A binder for this site on a bacterial DUF4143 domain-containing protein faced two chemical tasks. The site combined β-strands, whose exposed backbone groups need hydrogen-bond partners once water is displaced, with nonpolar side chains bordered by polar and charged ones. The starting design, a 74-residue minibinder, met it with its second strand and second helix.

Target sequence: MMTCLAYCQERAKEFSCARQLVITLSDEEHCELDVFMLIDNQLALCIECKSGEYRQDIDRYVSLRKRLGLTGKKLVMCVAGLSDEHARGLTAMYDLTFVSEQGLLPHLRTLF

Starting binder sequence: NLARRYARIMRELDRQLERARRRAEASGGKLPPIRVTIPIDDRTETITVEGLPAFLAIIRHIRNVLIRRALENQ

Co-folded model of the target and the binder:
Amino acid sequence: MMTCLAYCQERAKEFSCARQLVITLSDEEHCELDVFMLIDNQLALCIECKSGEYRQDIDRYVSLRKRLGLTGKKLVMCVAGLSDEHARGLTAMYDLTFVSEQGLLPHLRTLF
Amino acid sequence: NLARRYARIMRELDRQLERARRRAEASGGKLPPIRVTIPIDDRTETITVEGLPAFLAIIRHIRNVLIRRALENQ
């Protein structure tokens, strides 16, 4: 995670970051986010890292993405142990971006 | 319409931000979870976050979204 934050910070003129936050929307279950970044007061990016069961959470994070006005590339679920092929399948299915641990930094590079 | 609605929402966000800053000053910079109520489209969204840095970043993003939507509807 620190490598990814450093990468984004180096590319930013202005960099705002919040770590390990909880967002609750309109009496719904809370969503945990490892990172929320606002880069150059323009690019907003949410990252959640999962090391366990994630499938029951997907619909909450799709809802969060939409309510925050983010496109699918801007809310990222990084799942430990997920293969790149499985991540691409989930990304195609759910209007979120799924990545493996090794896929996180490559994905971030595509946003600049 | 939409422009007046969004201006009203922006003023309410500014008031809530000022309240959060005063609470942080009173408590030595630490805040309890911050609750913000925002009418977006025909819905009311309540956003709860912990900490002033998270609140500021998210509120700035929400303001950017509302401005974009207002411009798209003109």

All structures and outcomes below came from computational prediction, and none was measured in an experiment.

## Mutant 1: positions 46, 48 and 49

With threonine 46 to proline, threonine 48 to glutamine and valine 49 to arginine, the binder was predicted to engage the target less well. Both threonines had formed backbone hydrogen bonds, with target Ser26 and Thr24 respectively, and the mutant could not be placed reliably. Proline lacks an amide hydrogen and may have disrupted this strand pairing, although no mutation was isolated.

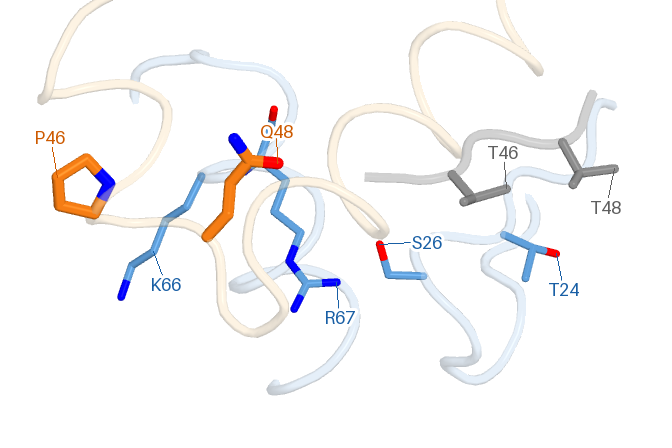
Threonine 48 to glutamine and threonine 46 to proline, overlaid on the earlier pose near target Thr24 and Ser26, with old side chains gray, new ones orange and target residues blue. Here and below, any dashes link polar atoms that lie close in one sampled model; the description keeps to bonds found in a majority of the models.

## Mutant 2: position 57

The sequence containing alanine 57 to valine was predicted to bind more tightly. On the binder's second helix, alanine had rested against target Phe36, whereas valine also reached target Ser16 and Cys17, and binder Ile58 gained contact with target Leu21. The added methyl groups probably filled spare room. This became the best design so far.

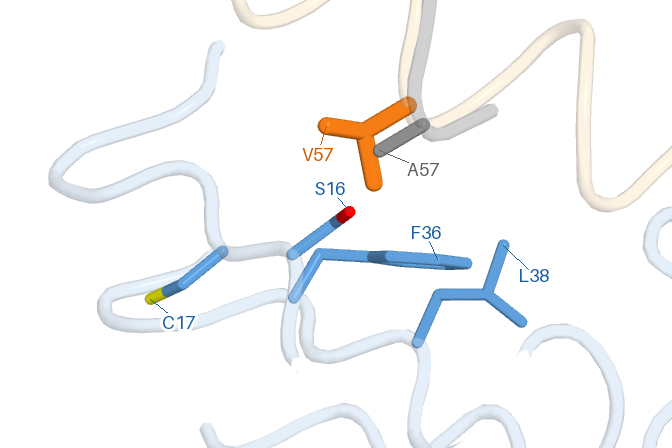
Alanine 57 to valine, with target Ser16, Cys17, Phe36 and Leu38.

## Mutant 3: position 61

For histidine 61 to tyrosine, modelled binding deteriorated sharply relative to the best design so far. This helical histidine had lain against target Phe36, Ala44 and Leu70 while hydrogen-bonding to the backbone of target Leu68. The mutant had no dependable placement, suggesting that the smaller ring better combined packing with polar bonding.

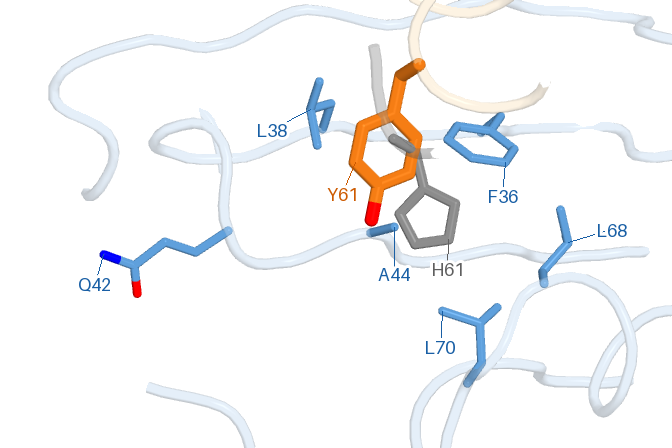
Histidine 61 to tyrosine, with target Phe36, Ala44, Leu68 and Leu70.

## Mutant 4: position 54

Alanine 54 to aspartate was computed to be strongly unfavorable. The alanine, on the second helix, had only grazed target Ala18 and Leu21, yet the mutant yielded no well-defined complex. A carboxylate was probably costly to strip of water beside these nonpolar residues.

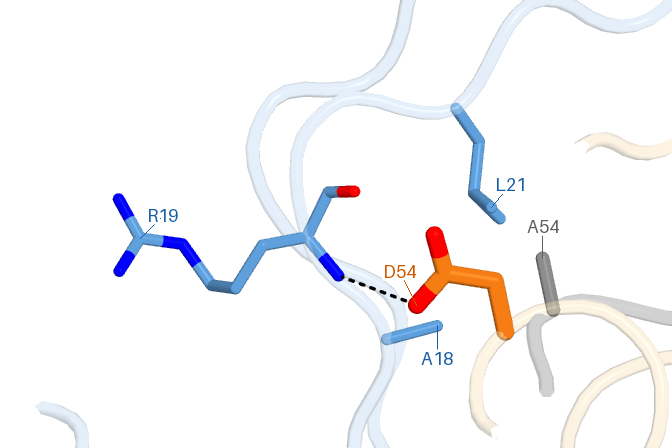
Alanine 54 to aspartate, with target Ala18, Arg19 and Leu21.

## Mutant 5: position 51

For glycine 51 to alanine, the predicted outcome was a loss of affinity. Neither residue made lasting target contact from this binder loop, so contacts did not explain the result. The loop may have needed backbone angles that glycine adopts more easily.

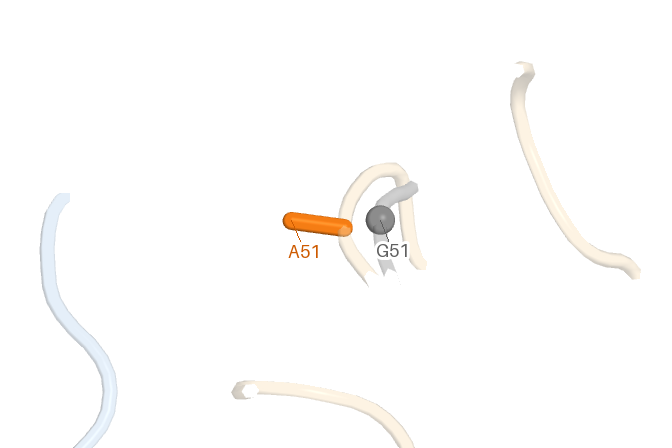
Glycine 51 to alanine, with no target residue near enough to be drawn.

## Mutant 6: position 45

With glutamate 45 to valine, engagement was expected to be roughly preserved. Valine still touched target Arg67 but gave up glutamate's salt bridge to it and hydrogen bond to target Ser26. The binder strand appeared to slip, its Thr46 replacing its Thr48 as backbone partner of target Thr24, while binder Thr44 gained a backbone hydrogen bond to target Arg67. These new bonds may have offset the losses. The mutation was not kept.

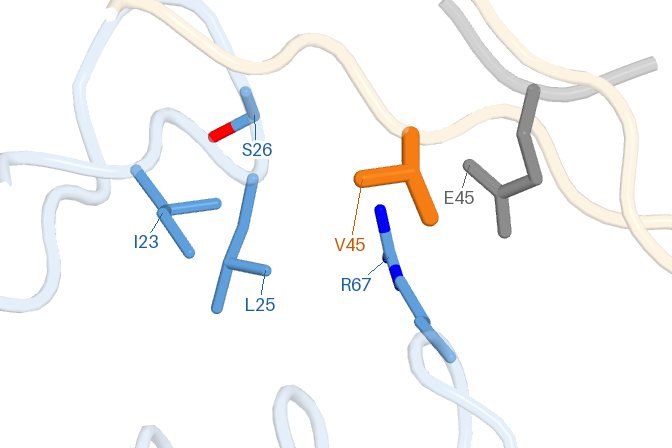
Glutamate 45 to valine, with target Leu25, Ser26 and Arg67.

## Mutant 7: positions 1, 54 and 57

The sequence containing asparagine 1 to glutamine, alanine 54 to lysine and valine 57 to proline was predicted to bind more loosely. Binder Gln1 and Lys54 made no stable contact, and Pro57 merely brushed target Ser16 and Leu38. The binder shifted, bringing its Phe55 and Ile58 onto target Ala18 and separating its His61 from target Ala44 and Leu68. Proline may have distorted the helix, but lysine could also have contributed.

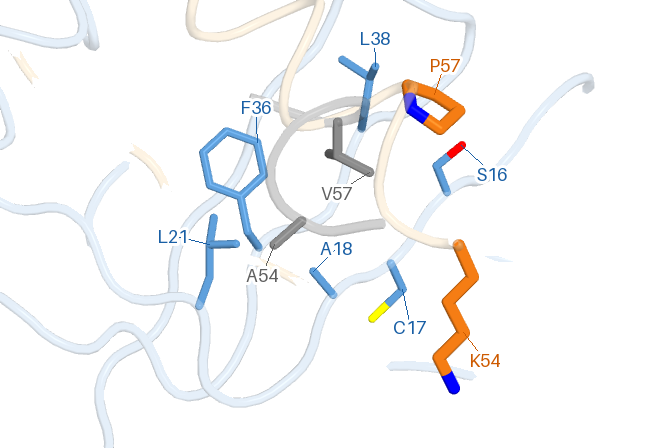
Valine 57 to proline and alanine 54 to lysine, with target Ser16, Ala18, Leu21 and Phe36.

## Mutant 8: positions 43, 61 and 68

For arginine 43 to glutamate, histidine 61 to tyrosine and arginine 68 to glutamate, computed binding deteriorated greatly. Binder Arg43 had lacked a steady partner, while binder Arg68 had hydrogen-bonded to the backbone of target Gly69. No reliable complex emerged. Tyrosine alone had produced a similar result in mutant 3, leaving the effect of the charge reversals unknown.

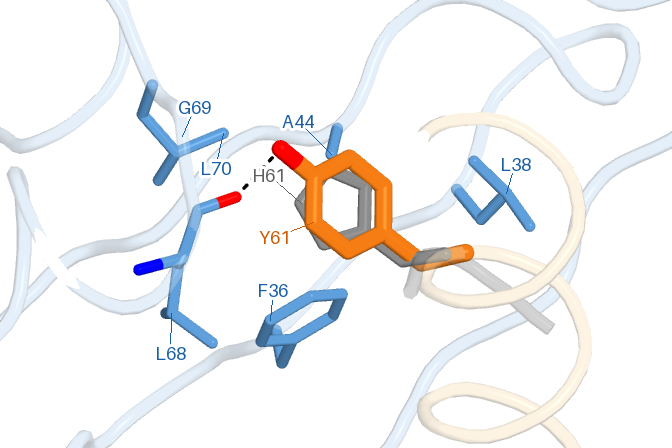
Histidine 61 to tyrosine, with target Phe36, Leu68, Gly69 and Leu70.

## Mutant 9: position 69

Arginine 69 to tryptophan had essentially no predicted effect and was not retained. Near the end of the second helix, arginine had only skimmed target Gly69, and tryptophan found no consistent contact. The large ring apparently had nothing to cover.

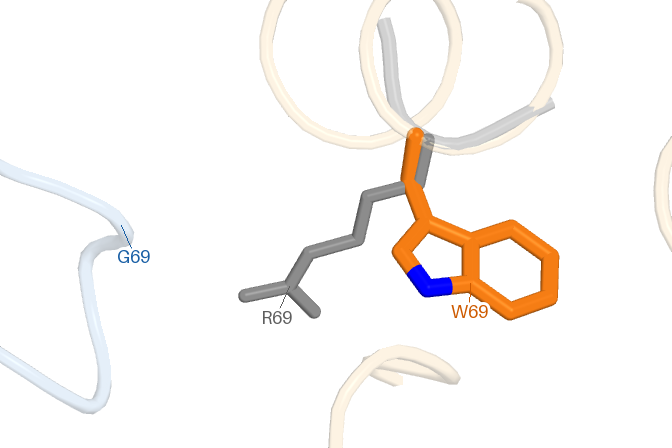
Arginine 69 to tryptophan, with target Gly69.

## Mutant 10: position 58

For isoleucine 58 to tyrosine, the prediction was a loss of affinity. Isoleucine had projected from the binder helix onto target Leu21, Ile23 and Phe36, and the mutant's position on the target was uncertain. This nonpolar cluster probably accommodated a long, hydroxyl-bearing ring poorly.

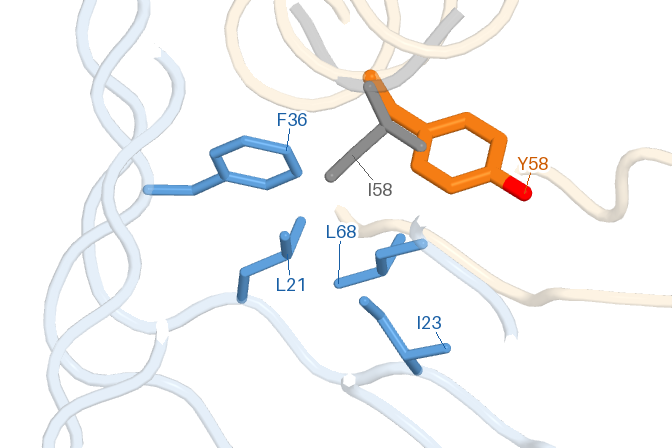
Isoleucine 58 to tyrosine, with target Leu21, Ile23, Phe36 and Leu68.

## Mutant 11: position 37

With threonine 37 to proline, predicted engagement was greatly enhanced. Neither residue, on the binder's first strand, held any steady target contact. Elsewhere, binder Ile38 gained packing against target Arg67, and binder Glu50 paired its backbone with target Val22. The backbone bond from binder Thr46 to target Ser26 disappeared, as did packing of binder Ile47 and Ile58 on target Leu25 and Leu21, respectively. Proline may have acted indirectly by restricting the binder's backbone. This became the best design so far.

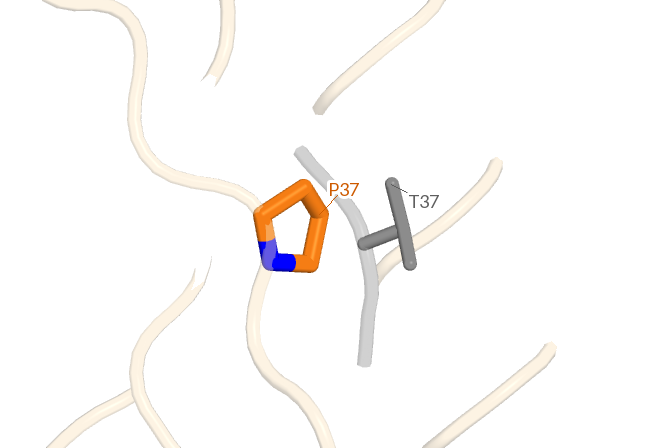
Threonine 37 to proline, with no target residue near enough to be drawn.

## Mutant 12: positions 12, 61 and 68

The sequence containing glutamate 12 to arginine, histidine 61 to tyrosine and arginine 68 to glutamate was predicted to bind far more loosely. Binder position 12 stayed out of contact, and Glu68 only grazed target Gln42. Binder Tyr61 retained histidine's contacts and added target Leu38 and Leu70, but binder Glu50 lost its backbone bond to target Val22, and binder Ile62 left target Leu68. Fitting the larger ring may have disturbed contacts elsewhere, although the three mutations were not separated here.

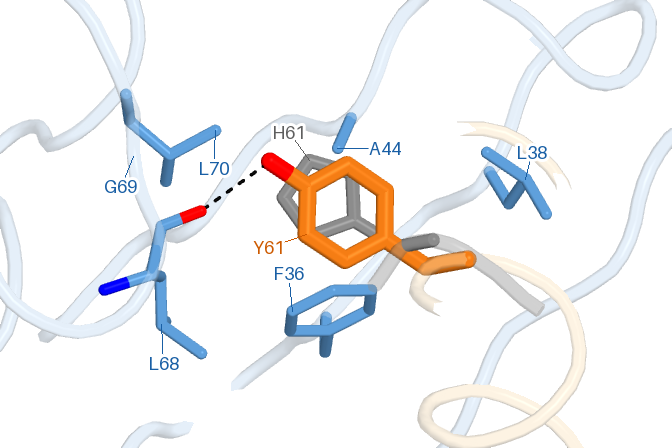
Histidine 61 to tyrosine, with target Phe36, Leu38, Ala44 and Leu70.

## Mutant 13: position 47

For isoleucine 47 to glutamate, modelled binding deteriorated severely. From the second strand, isoleucine had packed against target Ile23 and Arg67, and the mutant could not be positioned with confidence. Burying a charge beside target Ile23 probably cost more than any attraction to the arginine repaid.

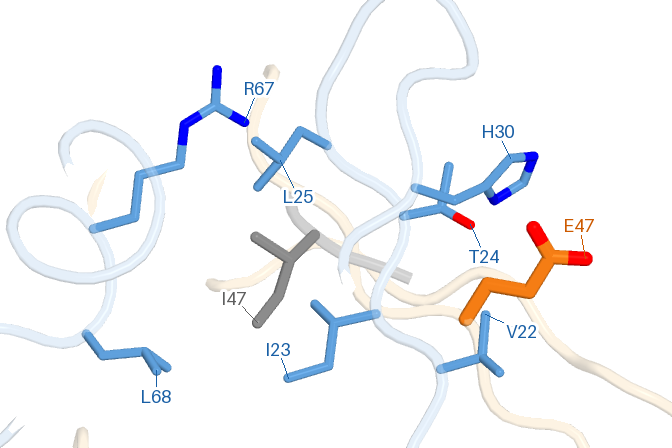
Isoleucine 47 to glutamate, overlaid on the earlier pose, with target Ile23, Leu25 and Arg67.

## Mutant 14: positions 48, 50 and 65

Threonine 48 to tryptophan, glutamate 50 to tyrosine and valine 65 to methionine were together computed to be favorable. Binder Trp48 and Tyr50 kept their backbone bonds to target Thr24 and Val22, respectively, and both added packing on Thr24. Binder Met65, like valine, scarcely reached target Leu68 and Gly69. Aromatic cover over the paired strands was a plausible explanation, but no mutation was tested alone. All three were carried forward.

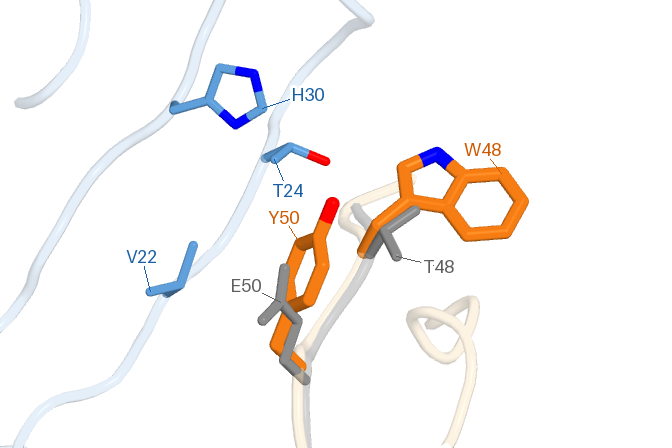
Threonine 48 to tryptophan and glutamate 50 to tyrosine, with target Val22, Thr24 and His30.

## Mutant 15: position 69

For arginine 69 to serine, the predicted outcome was reduced affinity. Only a glancing contact with target Gly69 vanished, and tryptophan had lost it without penalty, so contacts did not account for the result. Serine's weaker preference for helices may have mattered.

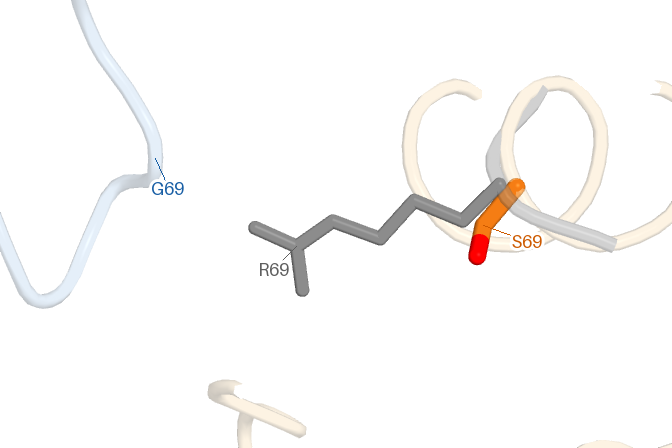
Arginine 69 to serine, with target Gly69.

## Mutant 16: position 54

With alanine 54 to serine, engagement was expected to be greatly impaired. Alanine by now sat against target Leu21, and adding one hydroxyl left no trustworthy placement. Together with the aspartate and lysine mutants, this suggested a need for a small, nonpolar side chain.

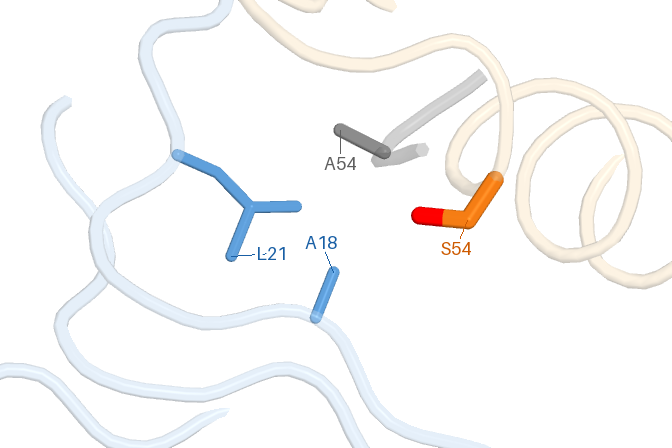
Alanine 54 to serine, overlaid on the earlier pose, with target Ala18 and Leu21.

## Mutant 17: position 50

The sequence containing tyrosine 50 to phenylalanine was predicted to bind about as tightly. Phenylalanine preserved the backbone bond to target Val22 and the packing on target Val22 and Thr24, so the hydroxyl appeared dispensable. Tyrosine was retained.

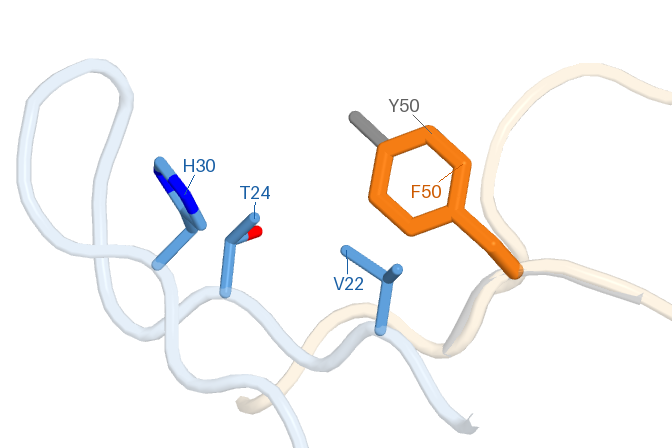
Tyrosine 50 to phenylalanine, with target Val22, Thr24 and His30.

## Mutant 18: position 68

For arginine 68 to tryptophan, computed binding persisted largely unchanged. This helical arginine had lightly touched target Asn41 and Gln42, and tryptophan brushed only the latter, consistent with a peripheral position. The mutation was not adopted.

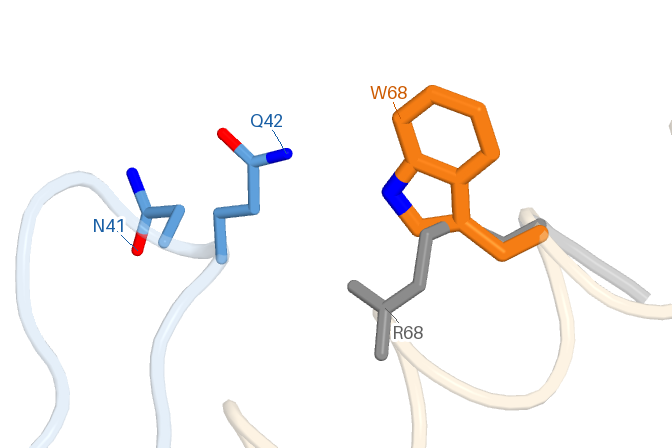
Arginine 68 to tryptophan, with target Asn41 and Gln42.

## The final design and the target's preferences

Mutant 14 was the best design overall and was predicted to bind far better than the start, with a confidently modelled interface. It carried threonine 37 to proline, threonine 48 to tryptophan, glutamate 50 to tyrosine, alanine 57 to valine and valine 65 to methionine.

Final binder sequence: NLARRYARIMRELDRQLERARRRAEASGGKLPPIRVPIPIDDRTETIWVYGLPAFLVIIRHIRNMLIRRALENQ

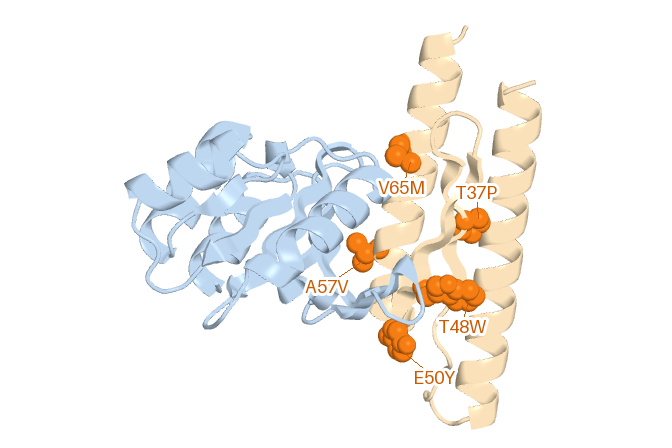
The final complex, with the target pale blue, the binder pale orange and side chains that differ from the start as orange spheres.

The predictions favored a binder strand whose positions 48 and 50 paired with the backbone of target Thr24 and Val22, probably helped by aromatic side chains. Between them, nonpolar Ile47 covered target Ile23 and joined binder Ile38 and Ile40 around target Arg67, while the salt bridge from binder Glu45 appeared replaceable. Away from direct contact, they favored proline at binder position 37 and glycine at 51.

On the binder helix, the predictions favored alanine at 54 against target Leu21, and branched aliphatic residues at 57 and 58 around target Phe36. At 61 they favored histidine, which packed on the same ring and bonded to the backbone of target Leu68. They disfavored glutamate at 47, polar or charged residues at 54, tyrosine at 58 or 61 and serine at 69, and less certainly proline at 46 or 57. Tryptophan at the peripheral binder positions 68 and 69 brought no predicted gain.